The target is a putative restriction endonuclease domain-containing protein from Eubacteriales, possibly a single domain of it: MAAPPNRGHQRIVGELYTIINNYIKKKNGRCEVDIAPFAVFLNEDDNNYVEPDISVICDEDKLNDRGCSGAPDWIIEVVSPSSRRMDYIIKLFKYRTAGVREYWIVDPEKNRITVYDFDEENGGEYSFDDVISCGIYEDLMIDFKDLQIK

The starting binder is a nanobody (VHH): EVQLVESGGGLVQPGGSLRLSCAASGYKFRRKGMSWVRQAPGKGLEWIGRIWTEGSTDYNPSLESLVTISRDNSKNTLYLQMNSLRAEDTATYYCARELGFYKDPSIGQLGYWGQGTTVTVSS

A model of the two together, with the target as the first chain:
């Protein structure tokens, strides 16, 4: 019936990375896109970090050999059944509090992309049939039909 | 609706100073980078500089000694301080919002332009 969550998860992360990184290169954007494993230290505790599936960091002063010190501008998490509560509840609070600007929860099993725009205090819920843009690059359009996994 | 309104233009003597303001509304001003652009009579658009959300600035090298860009996030206002003004600085001055985080300044990467304010440098 469904592909194993690990394959589907990895394919969506890879496709999103490719779309975003290609856009940044084409437009000579200053942001860096990183994929897990990649350590993000949301506070000054060197022993306490998260590894977001995708991190977009636009402040190069936060980047060092260990990863990212401080909040990325944009985080995308691709949900598996075992991580769903963490992504929708615990990480939402953690990322908002740390100063992340935009947080996307991509839930392929539920055919849902949840967008939190912390800068505008809004967001939306979308499906894989939608084209979605982000506030980090306002003309970057991601067509989620291209990300549907068989 | 995003709106940008420039003010502070007028007549100034050569060697004088002037501060332009750009009042922003309809968005979270503190979350977006901003640019100043000018257009002298009969000339094309010339990018002056930009200021990012954390306060760092980039300037057109040919104008760097003339201008200082600052922002007051509590007042949703962008400023352009101009000093030692010359006749060739006569222009209409516009503010615009950065549409993303780009290394190279480009007028094509700006949006939500204001109406402009005119500065005339003359005796």
């Amino acid at each position: 019936m469904a592909a194993p969550p690990n394959r589907g998860h990895q394919r969506i992360v890879g496709e999103l990375y490719t779309i975003i990184n290609n856009y940044i290169k084409k437009k000579n954007g200053r942001c860096e896109v990183d994929i897990a494993p990649f350590a993000v230290f949301l506070n000054e505790d060197d022993n306490n970090y998260v590894e977001p599936d995708i991190s977009v960091i636009c402040d190069e002063d936060k980047l060092n050999d260990r990863g990212c010190s401080g909040a990325p501008d944009w985080i995308i998490e691709v949900v598996s059944p075992s991580s769903r509560r963490m992504d929708y509840i615990i990480k939402l609070f953690k990322y908002r509090t740390a100063g992340v600007r935009e947080y996307w929860i991509v839930d392929p099993e539920k055919n849902r992309i949840t967008v939190y725009d912390f800068d505008e205090e809004n967001g939306g819920e979308y499906s894989f049939d939608d084209v979605i843009s982000c506030g980090i690059y306002e003309d970057l359009m991601i067509d989620f039909k291209d990300l549907q996994i068989k | 609706e995003v709106q940008l309104v420039e003010s502070g233009g007028g007549l100034v003597q050569p060697g004088g100073s002037l501060r332009l303001s750009c009042a922003a509304s309809g968005y979270k001003f503190r979350r977006k980078g901003m640019s100043w652009v000018r257009q002298a009579p009969g000339k094309g658009l010339e990018w002056i500089g930009r200021i990012w959300t954390e306060g760092s600035t980039d300037y057109n090298p040919s104008l760097e000694s003339l201008v200082t860009i600052s922002r007051d996030n509590s007042k949703n206002t962008l400023y352009l301080q101009m000093n030692s003004l010359r006749a060739e600085d006569t222009a209409t001055y516009y503010c615009a919002r950065e549409l993303g985080f780009y290394k190279d300044p480009s007028i094509g990467q700006l949006g939500y332009w204001g109406q402009g304010t005119t500065v005339t440098v003359s005796s």

Numbering runs sequentially along each chain, without an antibody scheme. All structures and binding effects described here are computed, and none has been measured.

The site is mostly loops. The binder's CDR3 lies against target segments Asn28 to Cys31 and Ile136 to Asp139, making backbone hydrogen bonds to both, and also reaches Cys58 and the helical residues Tyr23 and Lys27. Basic side chains from CDR1 and CDR3 meet target Asp119 and Glu138. Each round is compared with the baseline, the best design so far.

## Round 1: Glu54Arg

Glu54Arg, in CDR2, is strongly disfavored by the calculation. The glutamate only grazes target Arg30, yet the variant cannot be placed reliably on the target. Bringing a positive charge near that arginine may be the cause.

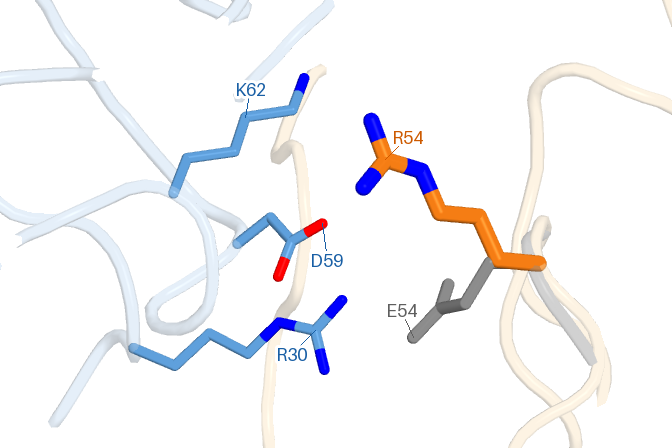
Glu54Arg overlaid on the baseline pose, with the old side chain gray, the new one orange, and target Arg30, Asp59 and Lys62 blue. The close-ups each come from a single predicted structure, whose polar contacts are dashed; the description keeps to bonds found in a majority of the models.

## Round 2: Tyr102Leu

With Tyr102Leu in CDR3, predicted affinity falls sharply. The tyrosine hydrogen-bonds to target Tyr23 and Asp139 and rests against Lys27 and Tyr137. Leucine has neither the hydroxyl nor the flat ring, which probably explains why no dependable pose emerges.

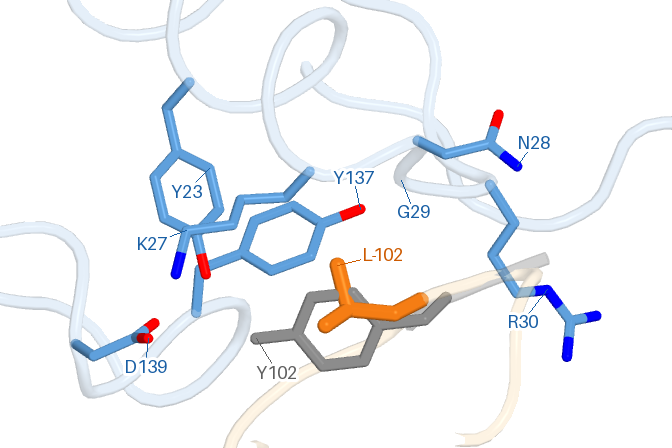
Tyr102Leu among target Tyr23, Lys27, Tyr137 and Asp139.

## Round 3: Trp52Glu and Thr53Ser

The CDR2 pair Trp52Glu and Thr53Ser is predicted to impair binding severely. The tryptophan brushes target Arg30 and the threonine has no persistent partner, so the contacts do little to explain why the pose becomes uncertain. Either residue might support the binder's own loop structure.

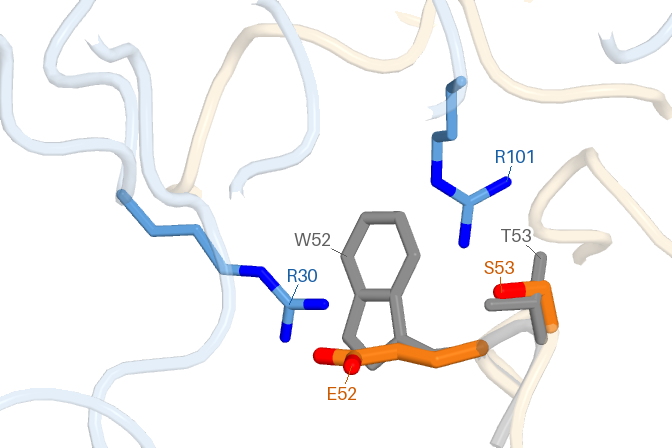
Trp52Glu and Thr53Ser on the baseline pose, near target Arg30 and Arg101.

## Round 4: Trp52Leu and Phe101Lys

Combining Trp52Leu with Phe101Lys in CDR3 lowers predicted affinity greatly and leaves no reliable pose. Binder Phe101 occupies a largely nonpolar patch formed by target Cys31, Cys58, Ile136 and Tyr137, with Arg30 alongside. A lysine's charge seems ill suited there, though losing the tryptophan may also contribute.

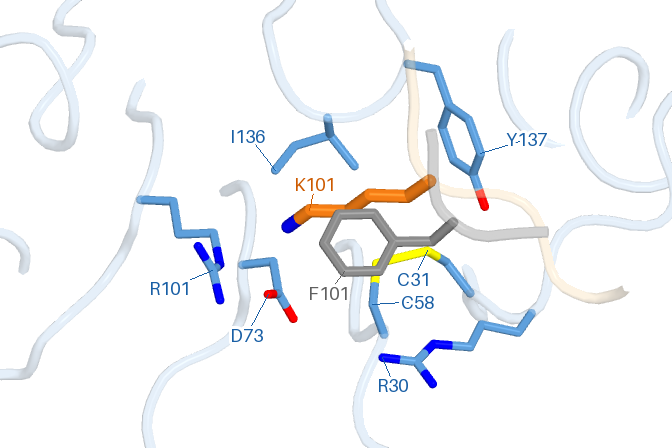
Phe101Lys on the baseline pose, facing target Cys31, Cys58, Ile136 and Tyr137.

## Round 5: Lys28Arg and Phe101Pro

Lys28Arg in CDR1, together with Phe101Pro, is strongly favored by the calculation, and both enter the baseline. Where the lysine simply leans on target Asp119, the arginine hydrogen-bonds to that residue's backbone, lies along Glu120 and forms a salt bridge with Glu121. Proline keeps the phenylalanine's packing partners and its backbone hydrogen bonds to target Arg30 and Tyr137, perhaps while stiffening CDR3.

Elsewhere, binder Leu99 gains contact with target Asp139 and binder Gln109 bonds to the backbone of target Lys27, although binder Arg50 now approaches the like charge of target Arg30. The mutations arrive together, so neither can take the credit alone.

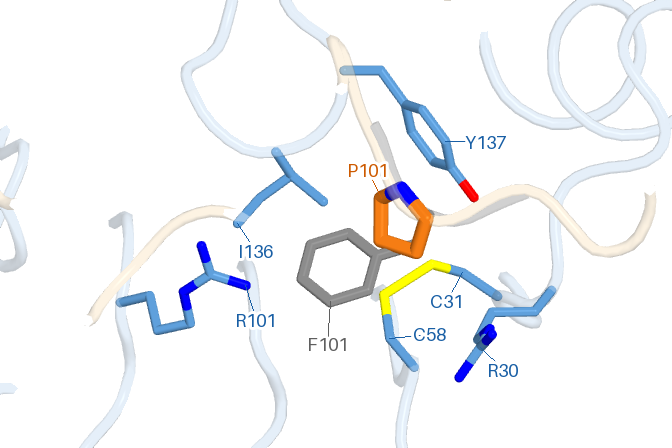
Phe101Pro against target Arg30, Cys31, Cys58, Ile136 and Tyr137.

## Round 6: Arg28Gln and Lys32Leu

Predicted affinity drops steeply with Arg28Gln and Lys32Leu, both in CDR1. In the baseline, Arg28 pairs with target Glu121, while Lys32 pairs with target Glu138 and bonds to the backbone of Gly135. The neutral replacements cannot form salt bridges, a likely reason the variant finds no convincing pose.

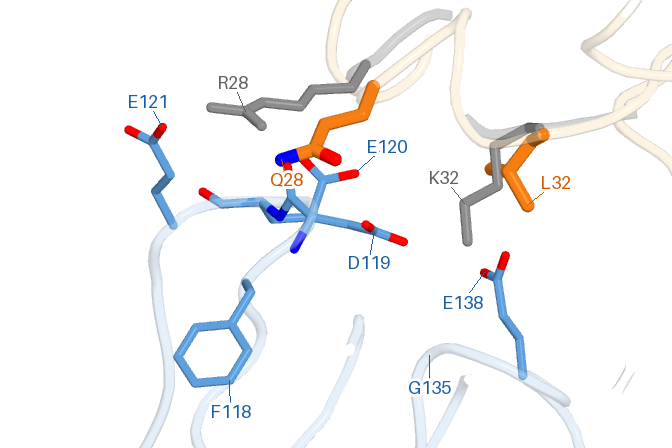
Arg28Gln and Lys32Leu on the baseline pose, with target Asp119, Glu121, Gly135 and Glu138.

## Round 7: Pro101Tyr

Pro101Tyr is predicted to impair binding. Tyrosine retains the backbone hydrogen bonds and adds a bond to target Arg101, but loses contact with target Ile136. Binder Trp52 and Leu99 also come away from target Arg30 and Asp139, respectively, suggesting that the larger ring shifts how the binder sits.

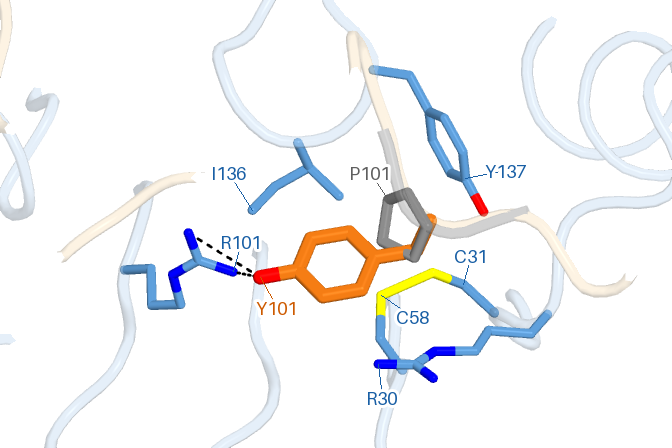
Pro101Tyr beside target Arg30, Arg101, Ile136 and Tyr137.

## Round 8: Lys103Leu

The calculation heavily disfavors Lys103Leu in CDR3. The lysine runs along target Asn28, Gly29 and Arg30, with a main-chain hydrogen bond to Asn28. Leucine could in principle keep that bond, but the pose is unresolved, so a branched, nonpolar side chain may fit this polar loop poorly.

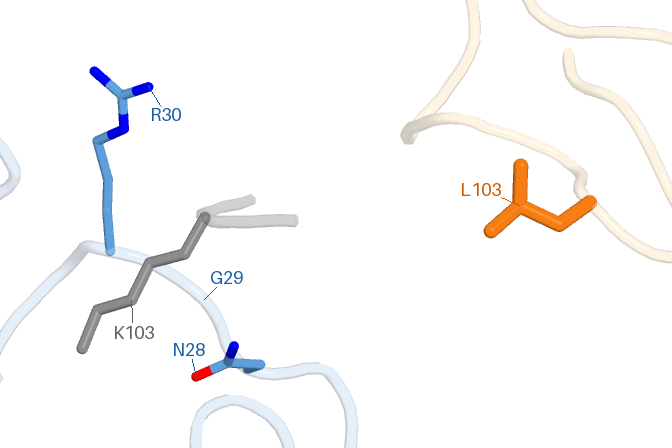
Lys103Leu on the baseline pose, along target Asn28, Gly29 and Arg30.

## Round 9: Tyr102Glu

Tyr102Glu brings a large fall in predicted affinity. Glutamate still touches target Lys27 and finds the backbone of Gly29, but gives up the bond to Tyr23 and the packing against Tyr137. Binder Arg28 also loses target Glu120, and binder Gln109 its bond to target Lys27. Taken with the leucine result, this suggests the position needs an aromatic ring with a polar tip.

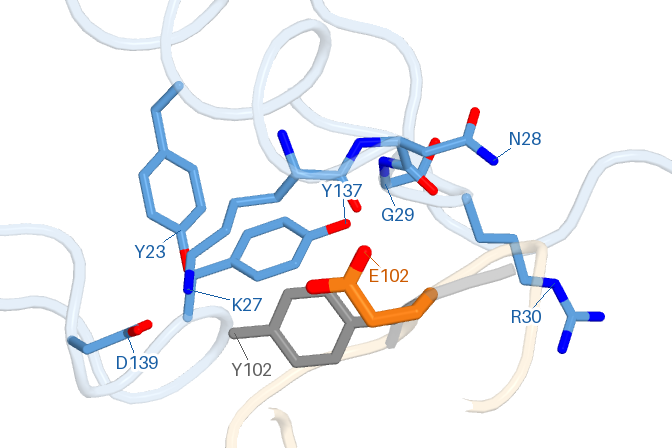
Tyr102Glu with target Tyr23, Lys27, Gly29 and Tyr137.

## Round 10: Leu99Pro and Pro101Tyr

Together, Leu99Pro and Pro101Tyr in CDR3 are predicted to weaken binding greatly, and no trustworthy pose remains. Binder Leu99 contacts target Glu138 and Asp139 and shares a backbone hydrogen bond with Glu138. Proline lacks an amide hydrogen and could disrupt that pairing, adding to the cost already seen for Pro101Tyr.

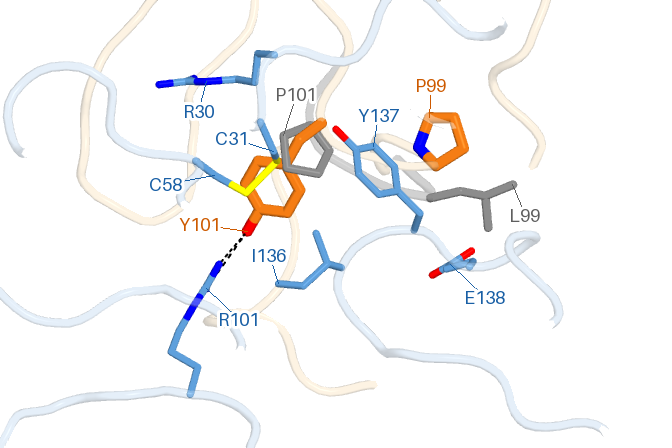
Leu99Pro and Pro101Tyr near target Cys31, Ile136, Tyr137 and Glu138.

## Round 11: Gly100Glu

Gly100Glu in CDR3 is strongly disfavored by the calculation. The glycine only skims target Ile136 and Tyr137, and the variant has no well-defined pose. There may be no room for a side chain, or the loop may need glycine's backbone angles.

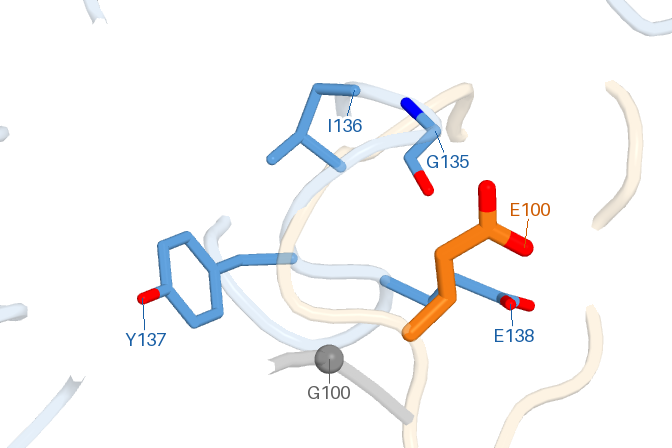
Gly100Glu on the baseline pose, beside target Gly135 through Glu138.

## Round 12: Arg31Tyr

Arg31Tyr in CDR1 leaves predicted affinity essentially unchanged, and the baseline keeps arginine. Tyrosine still lies against target Asp119 but cannot form the salt bridge. That charge pair appears dispensable, although its loss could be offset by binder Arg50 no longer sitting close to target Arg30.

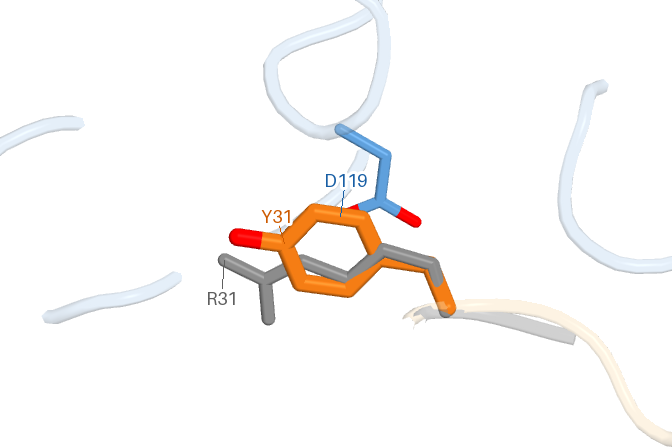
Arg31Tyr next to target Asp119.

## Round 13: Arg30Ser

Predicted affinity rises with Arg30Ser in the binder's CDR1, and the mutation is carried forward. Neither side chain touches the target consistently, so the contacts do not explain the gain.

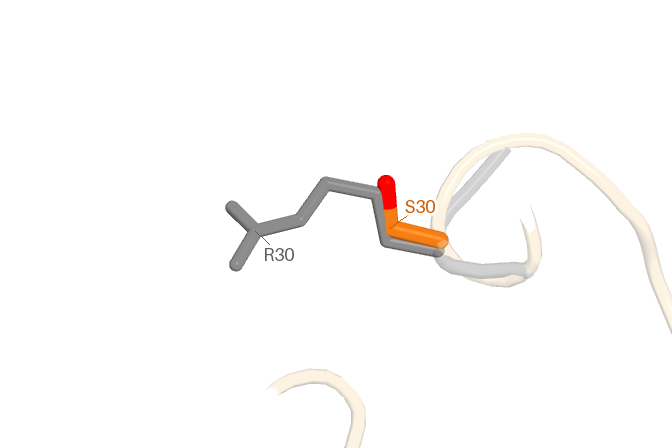
Binder mutation Arg30Ser, with no target residue near enough to draw.

## Round 14: Tyr112Thr

Tyr112Thr, at the end of CDR3, is disfavored by the calculation. The tyrosine makes only glancing contact with target Glu138, and threonine has no lasting contact. With so little lost directly, the ring may matter more as a support for the base of the loop.

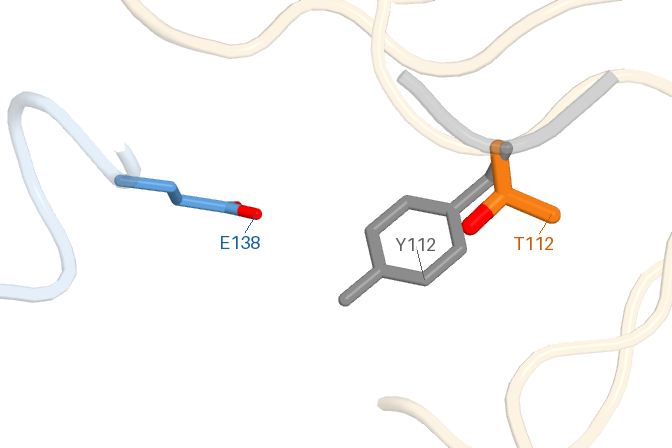
Tyr112Thr near target Glu138.

## Round 15: Pro101Tyr

On the baseline carrying Ser30, Pro101Tyr again lowers predicted affinity. This time tyrosine keeps all of proline's partners, including target Ile136, and bonds to target Arg101, while binder Tyr102 loses its bond to target Asp139. In both single substitutions other binder contacts suffer, consistent with a ring that is awkward to accommodate.

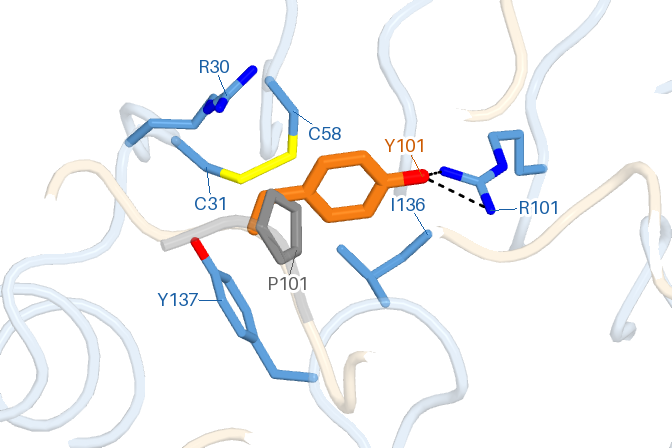
Pro101Tyr amid target Cys31, Cys58, Arg101, Ile136 and Tyr137.

## Round 16: Gln109Asn

Gln109Asn in CDR3 is predicted to improve binding and joins the baseline. Glutamine hydrogen-bonds to the backbone of target Lys27, whereas asparagine bonds to its side chain. The shorter amide may offer better geometry or have less flexibility to lose.

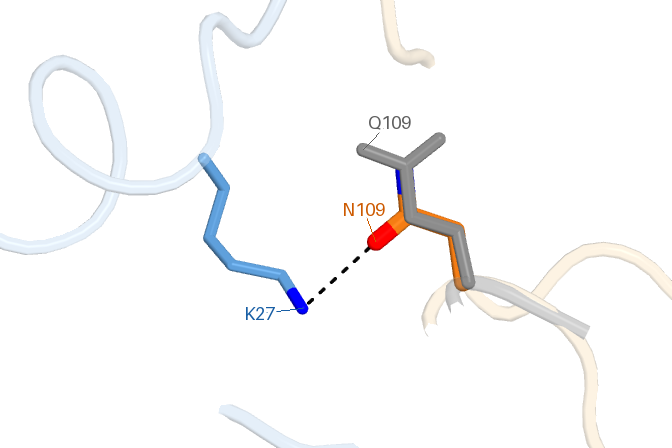
Gln109Asn beside target Lys27.

## Round 17: Arg28Lys and Lys32Ser

With Arg28Lys and Lys32Ser, predicted affinity falls a long way. The salt bridges to target Glu121 and Glu138 disappear and the binder adopts a different pose, in which Lys28 grazes target Arg30 and Ser32 grazes target Asn28 and Arg30. As in round 6, the two CDR1 positions together seem to help orient the binder.

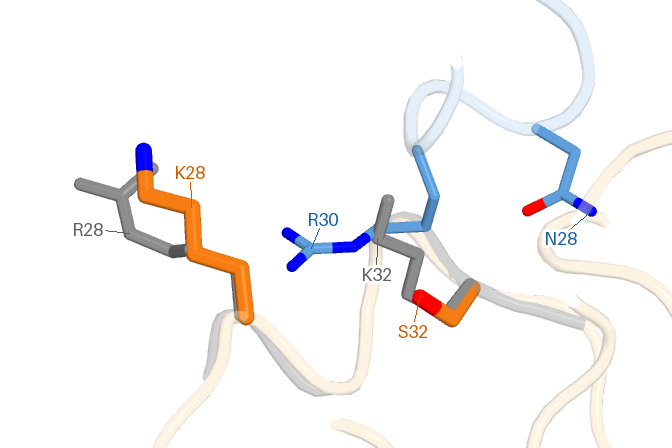
Arg28Lys and Lys32Ser near target Asn28 and Arg30, with the baseline binder overlaid on the variant's pose.

## Round 18: Arg97Tyr and Tyr102Glu

The CDR3 combination of Arg97Tyr and Tyr102Glu is heavily disfavored by the calculation and yields no reliable pose. It removes a salt bridge to target Glu138, along with the tyrosine that bonds to target Tyr23 and Asp139. Tyr102Glu is already costly alone, so the share due to Arg97Tyr is unknown.

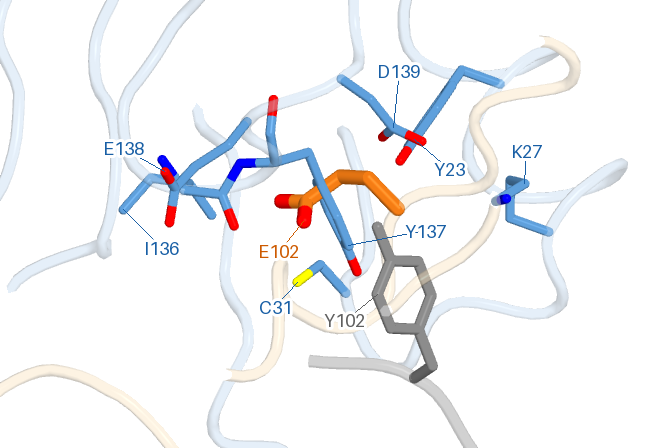
Tyr102Glu on the baseline pose, among target Tyr23, Lys27, Tyr137 and Asp139.

## The resulting design

The best design carries Lys28Arg, Arg30Ser, Phe101Pro and Gln109Asn. Its interface is modelled with confidence, and it is predicted to bind far better than the starting design.

Its sequence is: EVQLVESGGGLVQPGGSLRLSCAASGYRFSRKGMSWVRQAPGKGLEWIGRIWTEGSTDYNPSLESLVTISRDNSKNTLYLQMNSLRAEDTATYYCARELGPYKDPSIGNLGYWGQGTTVTVSS

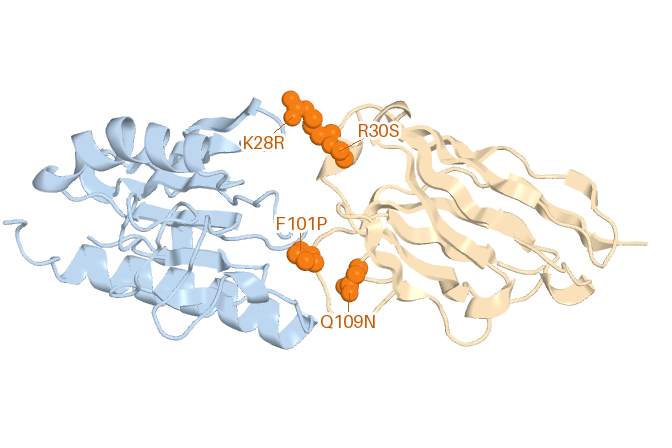
The whole complex, with the target pale blue, the binder pale orange and the side chains that differ from the start as orange spheres.

## What this target wants

The predictions favor a CDR3 whose backbone pairs with target Glu138, Arg30 and Asn28 through binder positions 99, 101 and 103. The preferred residues are leucine at 99, glycine at 100, a compact proline at 101 on the nonpolar patch, tyrosine at 102 reaching target Tyr23, and lysine at 103. A short amide at binder position 109 suits target Lys27.

Around this core, the predictions favor basic residues facing the target's acids: binder Arg28 at Glu121, and binder Lys32 and Arg97 at Glu138, though none of these is varied alone. Binder position 31 accepts arginine or tyrosine, and serine is preferred to arginine at 30.

The single changes to avoid in the binder are arginine at 54, glutamate at 100, tyrosine at 101, leucine or glutamate at 102, leucine at 103 and threonine at 112. Paired mutations also argue, less directly, against proline at 99, lysine at 101 and replacing Trp52.